# Binder design against an ArsR family regulator

The target is an ArsR family transcriptional regulator from Methanosarcinaceae, possibly one domain of the full protein. Its site combines helices, a short stretch of strand and the segment near the C-terminus.

Target sequence: MYPIELANPKITGKWEDFFKVLSDETRLRILMLLNQRELCVCEICQILDLPQPKVSRHLAKMRDLDIVRGKKEDQWVFYYLNIADPLFKGIIQQMAENSQHHPLVCKDMEQLAEKESSGTMCARIKDKIGENS

The starting design is an 86-residue minibinder: GKITRKEIHIYNTAFYRYVYKGNGPSKEEAKELYEILKKKMGEQAEYLNPGYEPLPEDIDITDEEIEEIEREADEIIEEFKKRRKQ

This is the structural model for those sequences.
Amino acid sequence: MYPIELANPKITGKWEDFFKVLSDETRLRILMLLNQRELCVCEICQILDLPQPKVSRHLAKMRDLDIVRGKKEDQWVFYYLNIADPLFKGIIQQMAENSQHHPLVCKDMEQLAEKESSGTMCARIKDKIGENS
Amino acid sequence: GKITRKEIHIYNTAFYRYVYKGNGPSKEEAKELYEILKKKMGEQAEYLNPGYEPLPEDIDITDEEIEEIEREADEIIEEFKKRRKQ
């Protein structure tokens, strides 16, 4: 028999919100990447191979839920996980450690590792078009 | 004036996909596309930066709108490639 005090609706609601976030494939993939390291918006788009408005939509949603935070440096926004609850951290970590069970997440982790090893993170426009400033 | 939020995403997506993905173009080819898009975007050309801040309105973009943005971005890339081939 559960004590009535342990059935607090707000606590239960927080669990539902967390799992609703994870139930979306794109948001799940973003969270798995950010579990590895902070990333700028362009890096997330590159790794996921998704258009920026789709990624931006999900980042905006997760930021409103305070699950991720962005920090702006010049014109770049770097996102990072903002998950304090040890239960949710544990769930995210377990999913990340078992990414081989999710083909798209597994591919995303391989792409992240490749970009890190090749030093191709966050290229500036000026580097792509050959201009100074 | 100002271009729409949808146009910003279309041009940003086209530039990003052509310049940052795959076997990217030469610096000269990338600059050519950049100048074309910069002219179309005017003062909003800063949004060609692939790290630009997500717009508050982006939370409301539908899957249908995203698909349209992707299709229109691909059309821009294909037209640019076609111009270069004759």

All structures and binding effects described here are computed, and none is measured. Each mutant is built on the best design so far, called the reference, and compared with it. Edits are always to the binder.

## Asn49 to Asp

Binder Asn49, in the loop after helix 2, hydrogen-bonds to and rests against target Gln75. The Asp mutant's predicted affinity is higher than that of the starting design, and it becomes the reference.

Asp49 hydrogen-bonds to target Trp76 instead and touches both Trp76 and Ile125. The carboxylate, a strong hydrogen-bond acceptor, may suit this new partner.

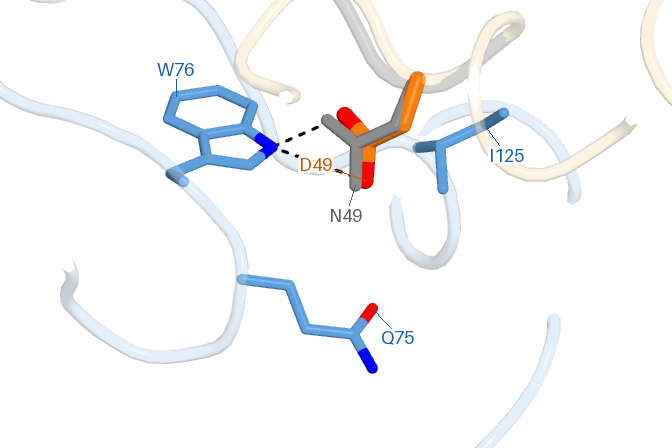
Asn49 to Asp, with the old side chain gray, the new one orange, and target Gln75, Trp76 and Ile125 blue. Here and below, any dashes link polar atoms that lie close in one sampled model; the text follows the consensus of the predictions, so the two can differ.

## Phe15 to Leu and Arg17 to Lys

In helix 1, Phe15 lies against target Ile125, while Arg17 has no steady target contact. The pair is predicted to enhance affinity, and both edits are carried forward.

Leu15 keeps the Ile125 contact, and Lys17 stays off the interface. Elsewhere, binder Tyr16 gains target Cys45, and binder Pro50 forms a backbone hydrogen bond with target Cys42. The smaller leucine may let its neighbors settle, but neither edit is tested alone.

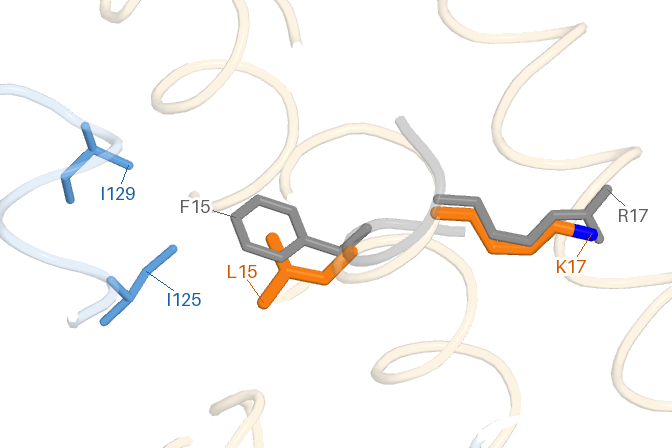
Phe15 to Leu and Arg17 to Lys, with target Ile125 and Ile129.

## Thr13 to Ser and Ile61 to Leu

Thr13 in helix 1 grazes target Gln52 and Pro53; Ile61, in the loop before helix 4, makes a backbone hydrogen bond to target Arg57. The binder bearing both edits is expected to stick better than the reference and replaces it.

Leu61 keeps that bond and adds packing against target Pro53, while Ser13 only brushes Gln52. Binder Asp58 gains a hydrogen bond to target Ser56. Leucine's shape plausibly fits the proline ring better, though the credit cannot be divided.

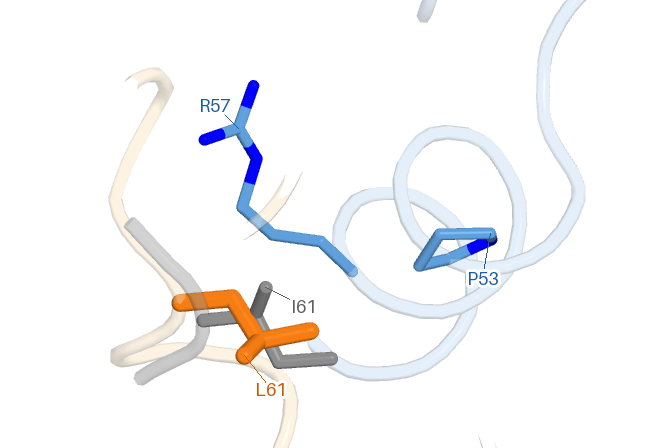
Ile61 to Leu, with target Pro53 and Arg57.

## Leu15 to Phe and Tyr34 to Gln

Leu15 touches target Ile125, and Tyr34 in helix 2 covers Ile125 and Ile129. In the prediction, this mutant greatly underperforms the reference.

Neither new residue holds a steady contact, and binder Lys31 loses its salt bridge to target Glu131. Phe15 does reach Ile125 in the starting design, so the loss may reflect polar glutamine covering the isoleucines poorly, or the two edits acting together.

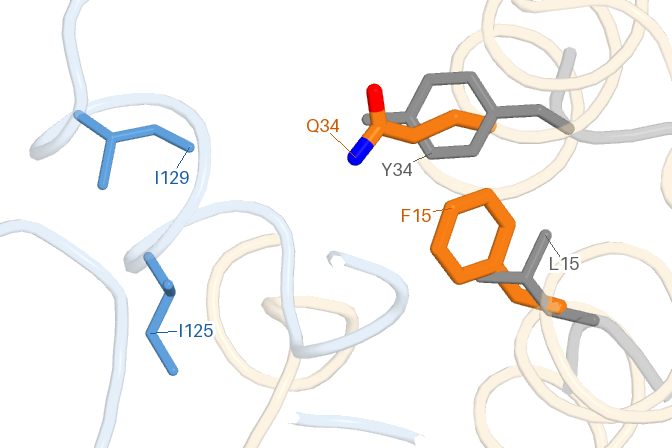
Tyr34 to Gln and Leu15 to Phe, with target Ile125 and Ile129.

## Tyr52 to Phe

Binder loop residue Tyr52 leans on target Gln52. The Phe mutant's computed affinity is lower than that of the reference.

Phe52 only skims target Val41 and Gln75, and the hydrogen bond from binder Asp58 to target Ser56 disappears. Only a hydroxyl is removed, so it probably helps position the ring, although it shows no hydrogen bond to the target.

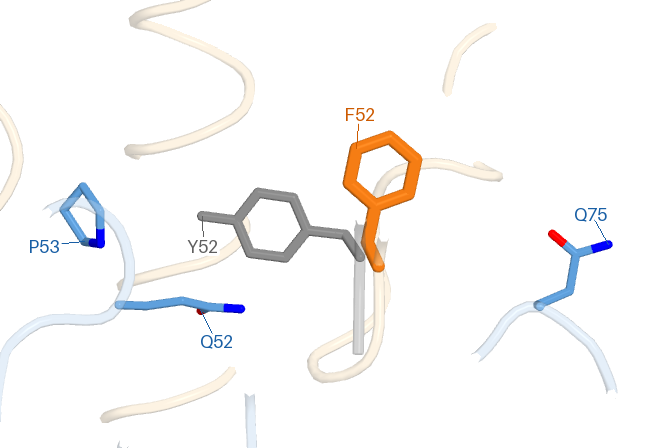
Tyr52 to Phe, with target Gln52, Pro53 and Gln75.

## Asp49 to Thr and Gly51 to Leu

Binder Asp49 hydrogen-bonds to target Trp76, and nearby Gly51 lightly touches target Cys42, Gln75, Trp76 and Val77. Together the edits are predicted to reduce affinity.

Leu51 settles against Gln75 and Trp76, but Thr49 has no steady partner. The added packing may not repay the lost hydrogen bond, or the loop may need glycine's flexibility.

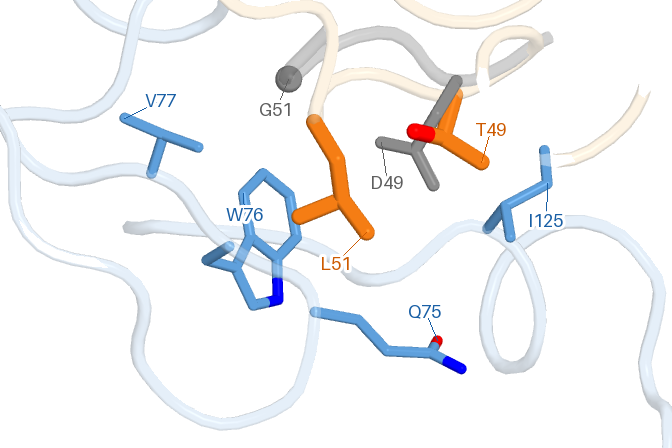
Gly51 to Leu and Asp49 to Thr, with target Gln75, Trp76, Val77 and Ile125.

## Pro54 to His

Pro54, in the same loop, nestles among target Val41, Ser56, Leu59 and Tyr79, with a backbone hydrogen bond to Arg63. The binder bearing His is modelled to stick far worse than the reference.

His54 keeps none of these contacts. A larger, polar ring likely fits this mostly nonpolar patch badly, and the loop also loses proline's rigidity.

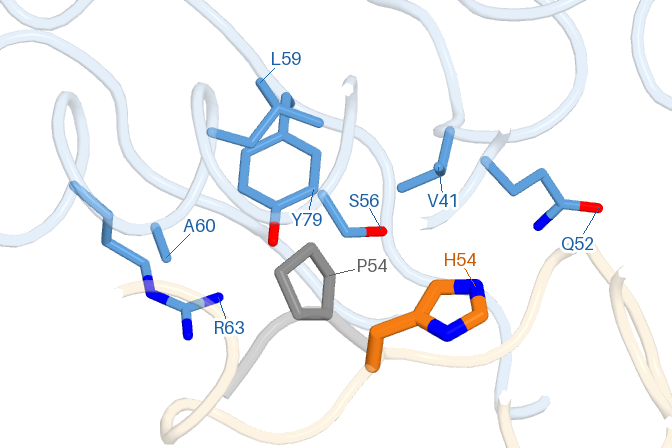
Pro54 to His, with target Val41, Gln52, Ser56, Leu59, Ala60, Arg63 and Tyr79.

## Val19 to Ala and Leu55 to Ile

Val19 in helix 1 rests on target Lys128, while loop residue Leu55 grazes target Ser56, Ala60 and Arg63. The mutant falls far short of the reference in predicted binding.

Ala19 still touches Lys128 and adds a backbone hydrogen bond to it; Ile55 has no steady contact. Binder Tyr16 loses target Gln52, and binder Tyr20 loses its bond to target Gln46. The small local changes do not explain so large a drop.

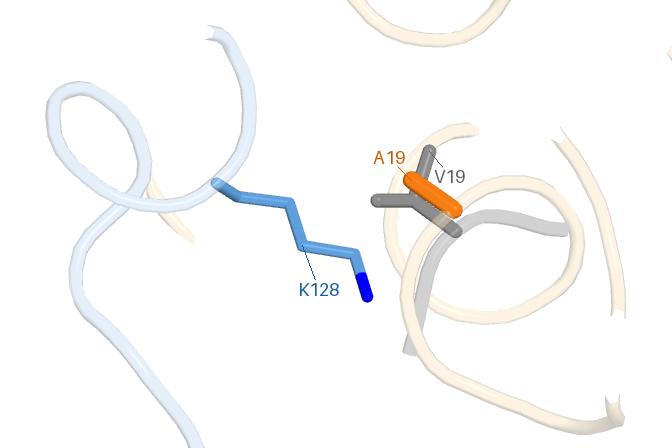
Val19 to Ala, with target Lys128.

## Tyr16 to Gln and Ile69 to Pro

Tyr16 in helix 1 spans target Cys42, Cys45, Gln46 and Gln52, hydrogen-bonding to the backbone of Cys45 and Gln46. Ile69 in helix 4 touches target Pro53. The edits are predicted to reduce affinity sharply.

Gln16 merely brushes Cys42 and Gln46, Pro69 has no steady contact, and binder Tyr20 loses part of its hold. Removing a broad aromatic surface and putting proline in a helix could each be costly.

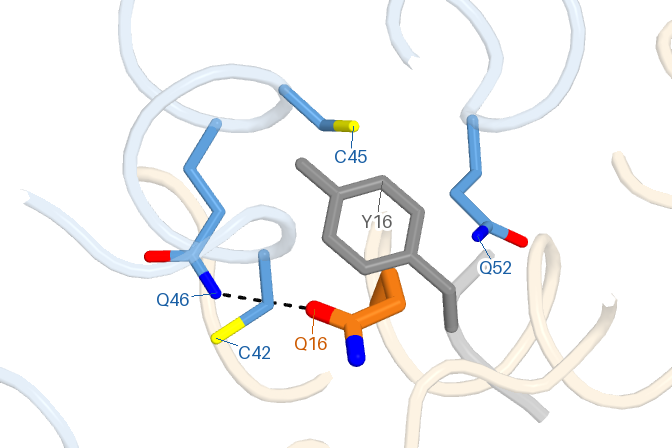
Tyr16 to Gln, with target Cys42, Cys45, Gln46 and Gln52.

## Lys27 to Thr and Asp49 to Arg

Lys27 in helix 2 lies along target Ile129 and Gly130, and binder Asp49 engages target Trp76. The binder bearing these edits is expected to hold the target less well than the reference.

Thr27 retains only Ile129, while Arg49 leaves Trp76 and skims target Gln75. As with threonine at position 49, losing Trp76 may matter, but a second edit again clouds the cause.

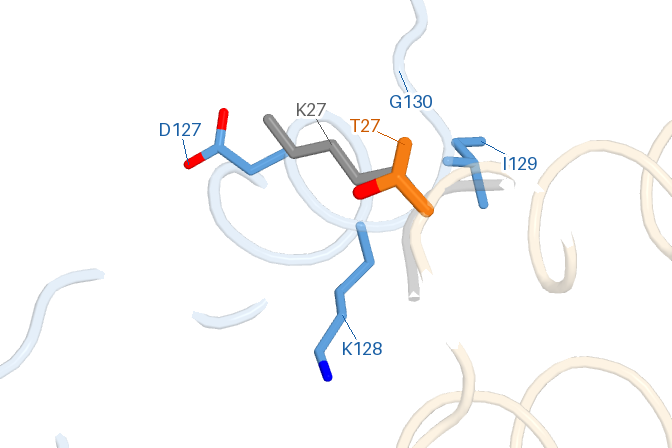
Lys27 to Thr, with target Asp127, Lys128, Ile129 and Gly130.

## Asp58 to Ser

Asp58 in helix 3 touches and hydrogen-bonds to target Ser56. As modelled, the Ser mutant underperforms the reference by a wide margin.

Ser58 stays against Ser56 without the bond, and binder Tyr16 and Tyr52 both lose target Gln52. Serine is probably too short to replace a carboxylate that helps align the wider interface.

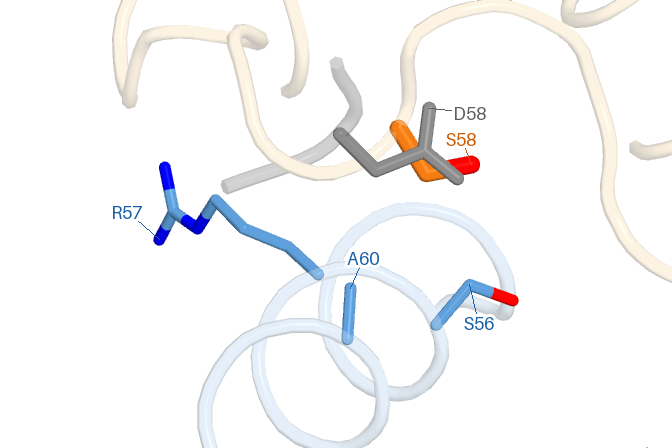
Asp58 to Ser, with target Ser56, Arg57 and Ala60.

## Tyr52 to Arg

In the reference, binder Tyr52 sits against target Gln52. The Arg mutant's predicted affinity is far lower.

Arg52 makes only glancing contact with target Val41, Gln75 and Trp76, and binder Asp58 loses its hydrogen bond. A flexible, charged chain seems an even poorer substitute than phenylalanine, suggesting that both ring and hydroxyl count.

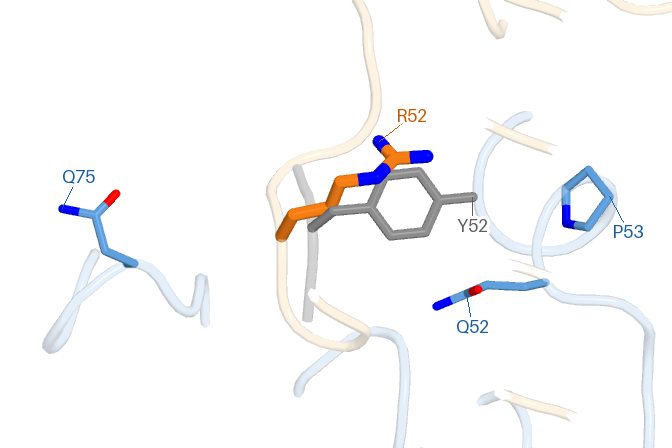
Tyr52 to Arg, with target Gln52, Pro53 and Gln75.

## Asp58 to Tyr and Leu61 to Tyr

Asp58 bonds to target Ser56, while Leu61 touches target Pro53 and makes a backbone hydrogen bond to Arg57. The two edits are predicted to weaken binding greatly.

Tyr61 preserves leucine's contacts, but Tyr58 has no steady partner. This echoes the serine result and points toward position 58, although bulk at 61 may also contribute.

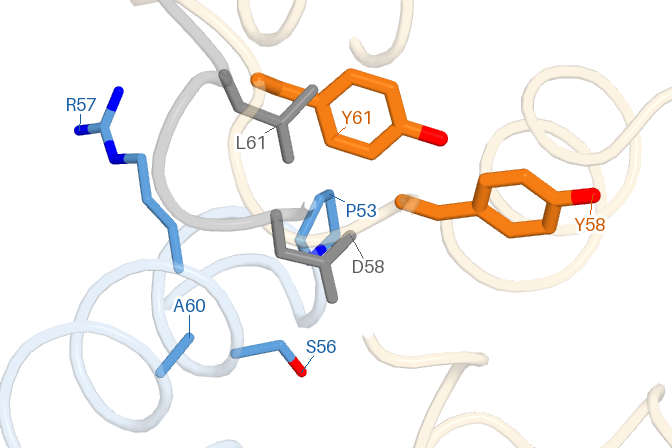
Leu61 to Tyr and Asp58 to Tyr, with target Pro53, Ser56, Arg57 and Ala60.

## Leu15 to Ile and Leu61 to Glu

These leucines contact target Ile125 and Pro53, respectively. The binder bearing both edits is computed to stick far worse than the reference.

Ile15 scarcely reaches Ile125, and Glu61 loses Pro53 while keeping the backbone bond to target Arg57. A changed branch point at one site and a charge at the other plausibly spoil both nonpolar contacts.

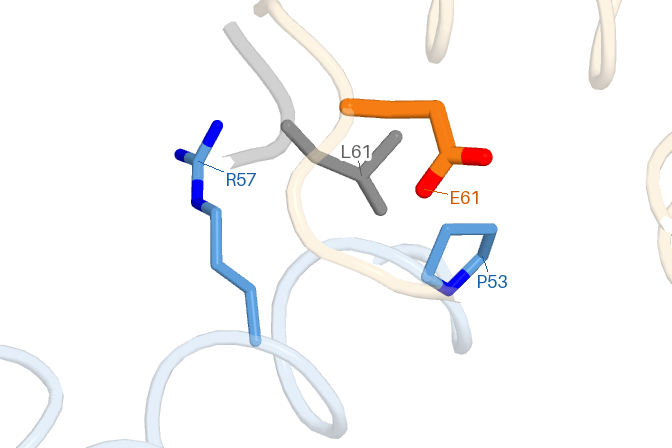
Leu61 to Glu, with target Pro53 and Arg57.

## Leu61 to Ile and Ile66 to Gln

Leu61 shares target Pro53 with Ile66 of helix 4, which also touches target Lys54 and Arg57. This mutant is predicted to perform far below the reference.

The complex cannot be modelled with confidence, so no contacts are available to explain the result. Earlier designs tolerate Ile61, which casts suspicion on polar Gln66 without isolating it.

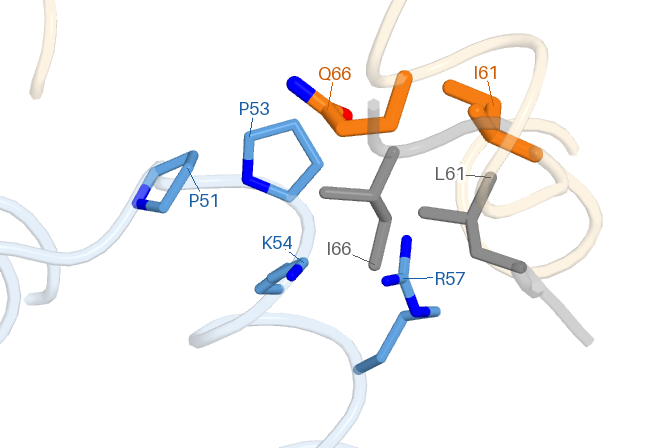
Ile66 to Gln and Leu61 to Ile, with target Pro51, Pro53, Lys54 and Arg57.

## Leu61 to Phe

Leu61, which contacts target Pro53 and Arg57, is here edited alone. The Phe mutant's computed affinity is much lower than that of the reference.

Phe61 keeps the backbone bond to Arg57 but loses Pro53, and binder Pro54 loses target Val41. Hydrophobicity alone appears insufficient; the rigid ring may disturb how the neighboring loop sits.

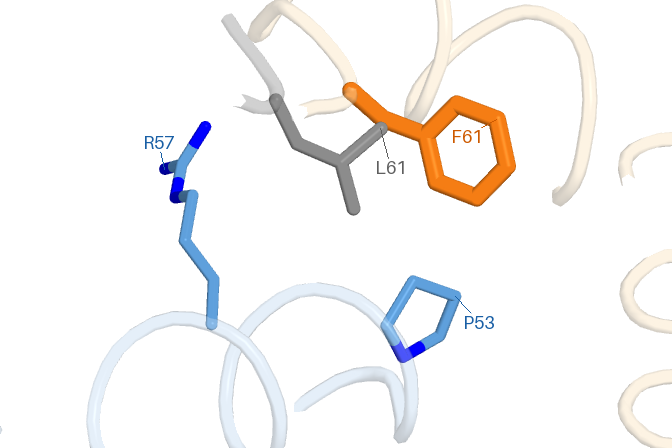
Leu61 to Phe, with target Pro53 and Arg57.

## The resulting design and what the target wants

The best design carries Thr13 to Ser, Phe15 to Leu, Arg17 to Lys, Asn49 to Asp and Ile61 to Leu. It is predicted to bind far better than the start, with a confidently modelled interface.

Final sequence: GKITRKEIHIYNSALYKYVYKGNGPSKEEAKELYEILKKKMGEQAEYLDPGYEPLPEDIDLTDEEIEEIEREADEIIEEFKKRRKQ

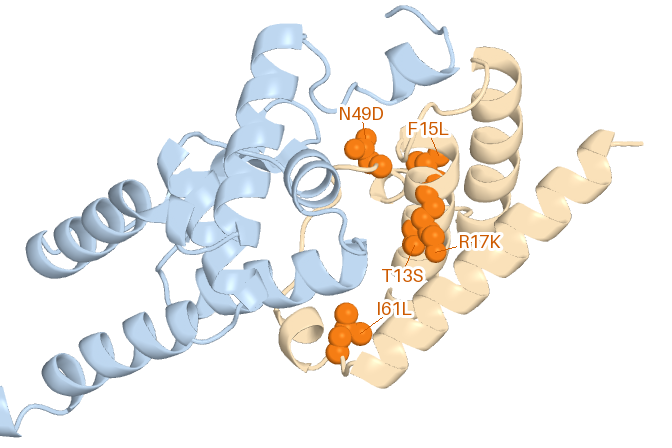
The final complex, with the target pale blue, the binder pale orange and side chains that differ from the start as orange spheres.

The predictions favor a binder whose central stretch fits closely. Single edits give the firmest evidence: Asp at 49 to hydrogen-bond with target Trp76, Tyr at 52 against target Gln52, compact Pro at 54 among target Val41, Leu59 and Tyr79, Asp at 58 to bond with target Ser56, and Leu rather than Phe at 61 against target Pro53.

Paired edits and modelled contacts suggest the rest. Aromatic binder Tyr16 and Tyr20 cover the region around target Cys42 and bond to the target backbone. Binder Leu15 and Tyr34 supply nonpolar surface for target Ile125, with Tyr34 also reaching Ile129, and aliphatic binder Ile66 and Ile69 flank target Pro53.

The predictions disfavor replacing these packing residues with polar or charged ones, removing either carboxylate and placing an aromatic ring at 61; proline within helix 4 is also suspect. They favor keeping the whole contact network intact, since a new local contact often comes with losses elsewhere.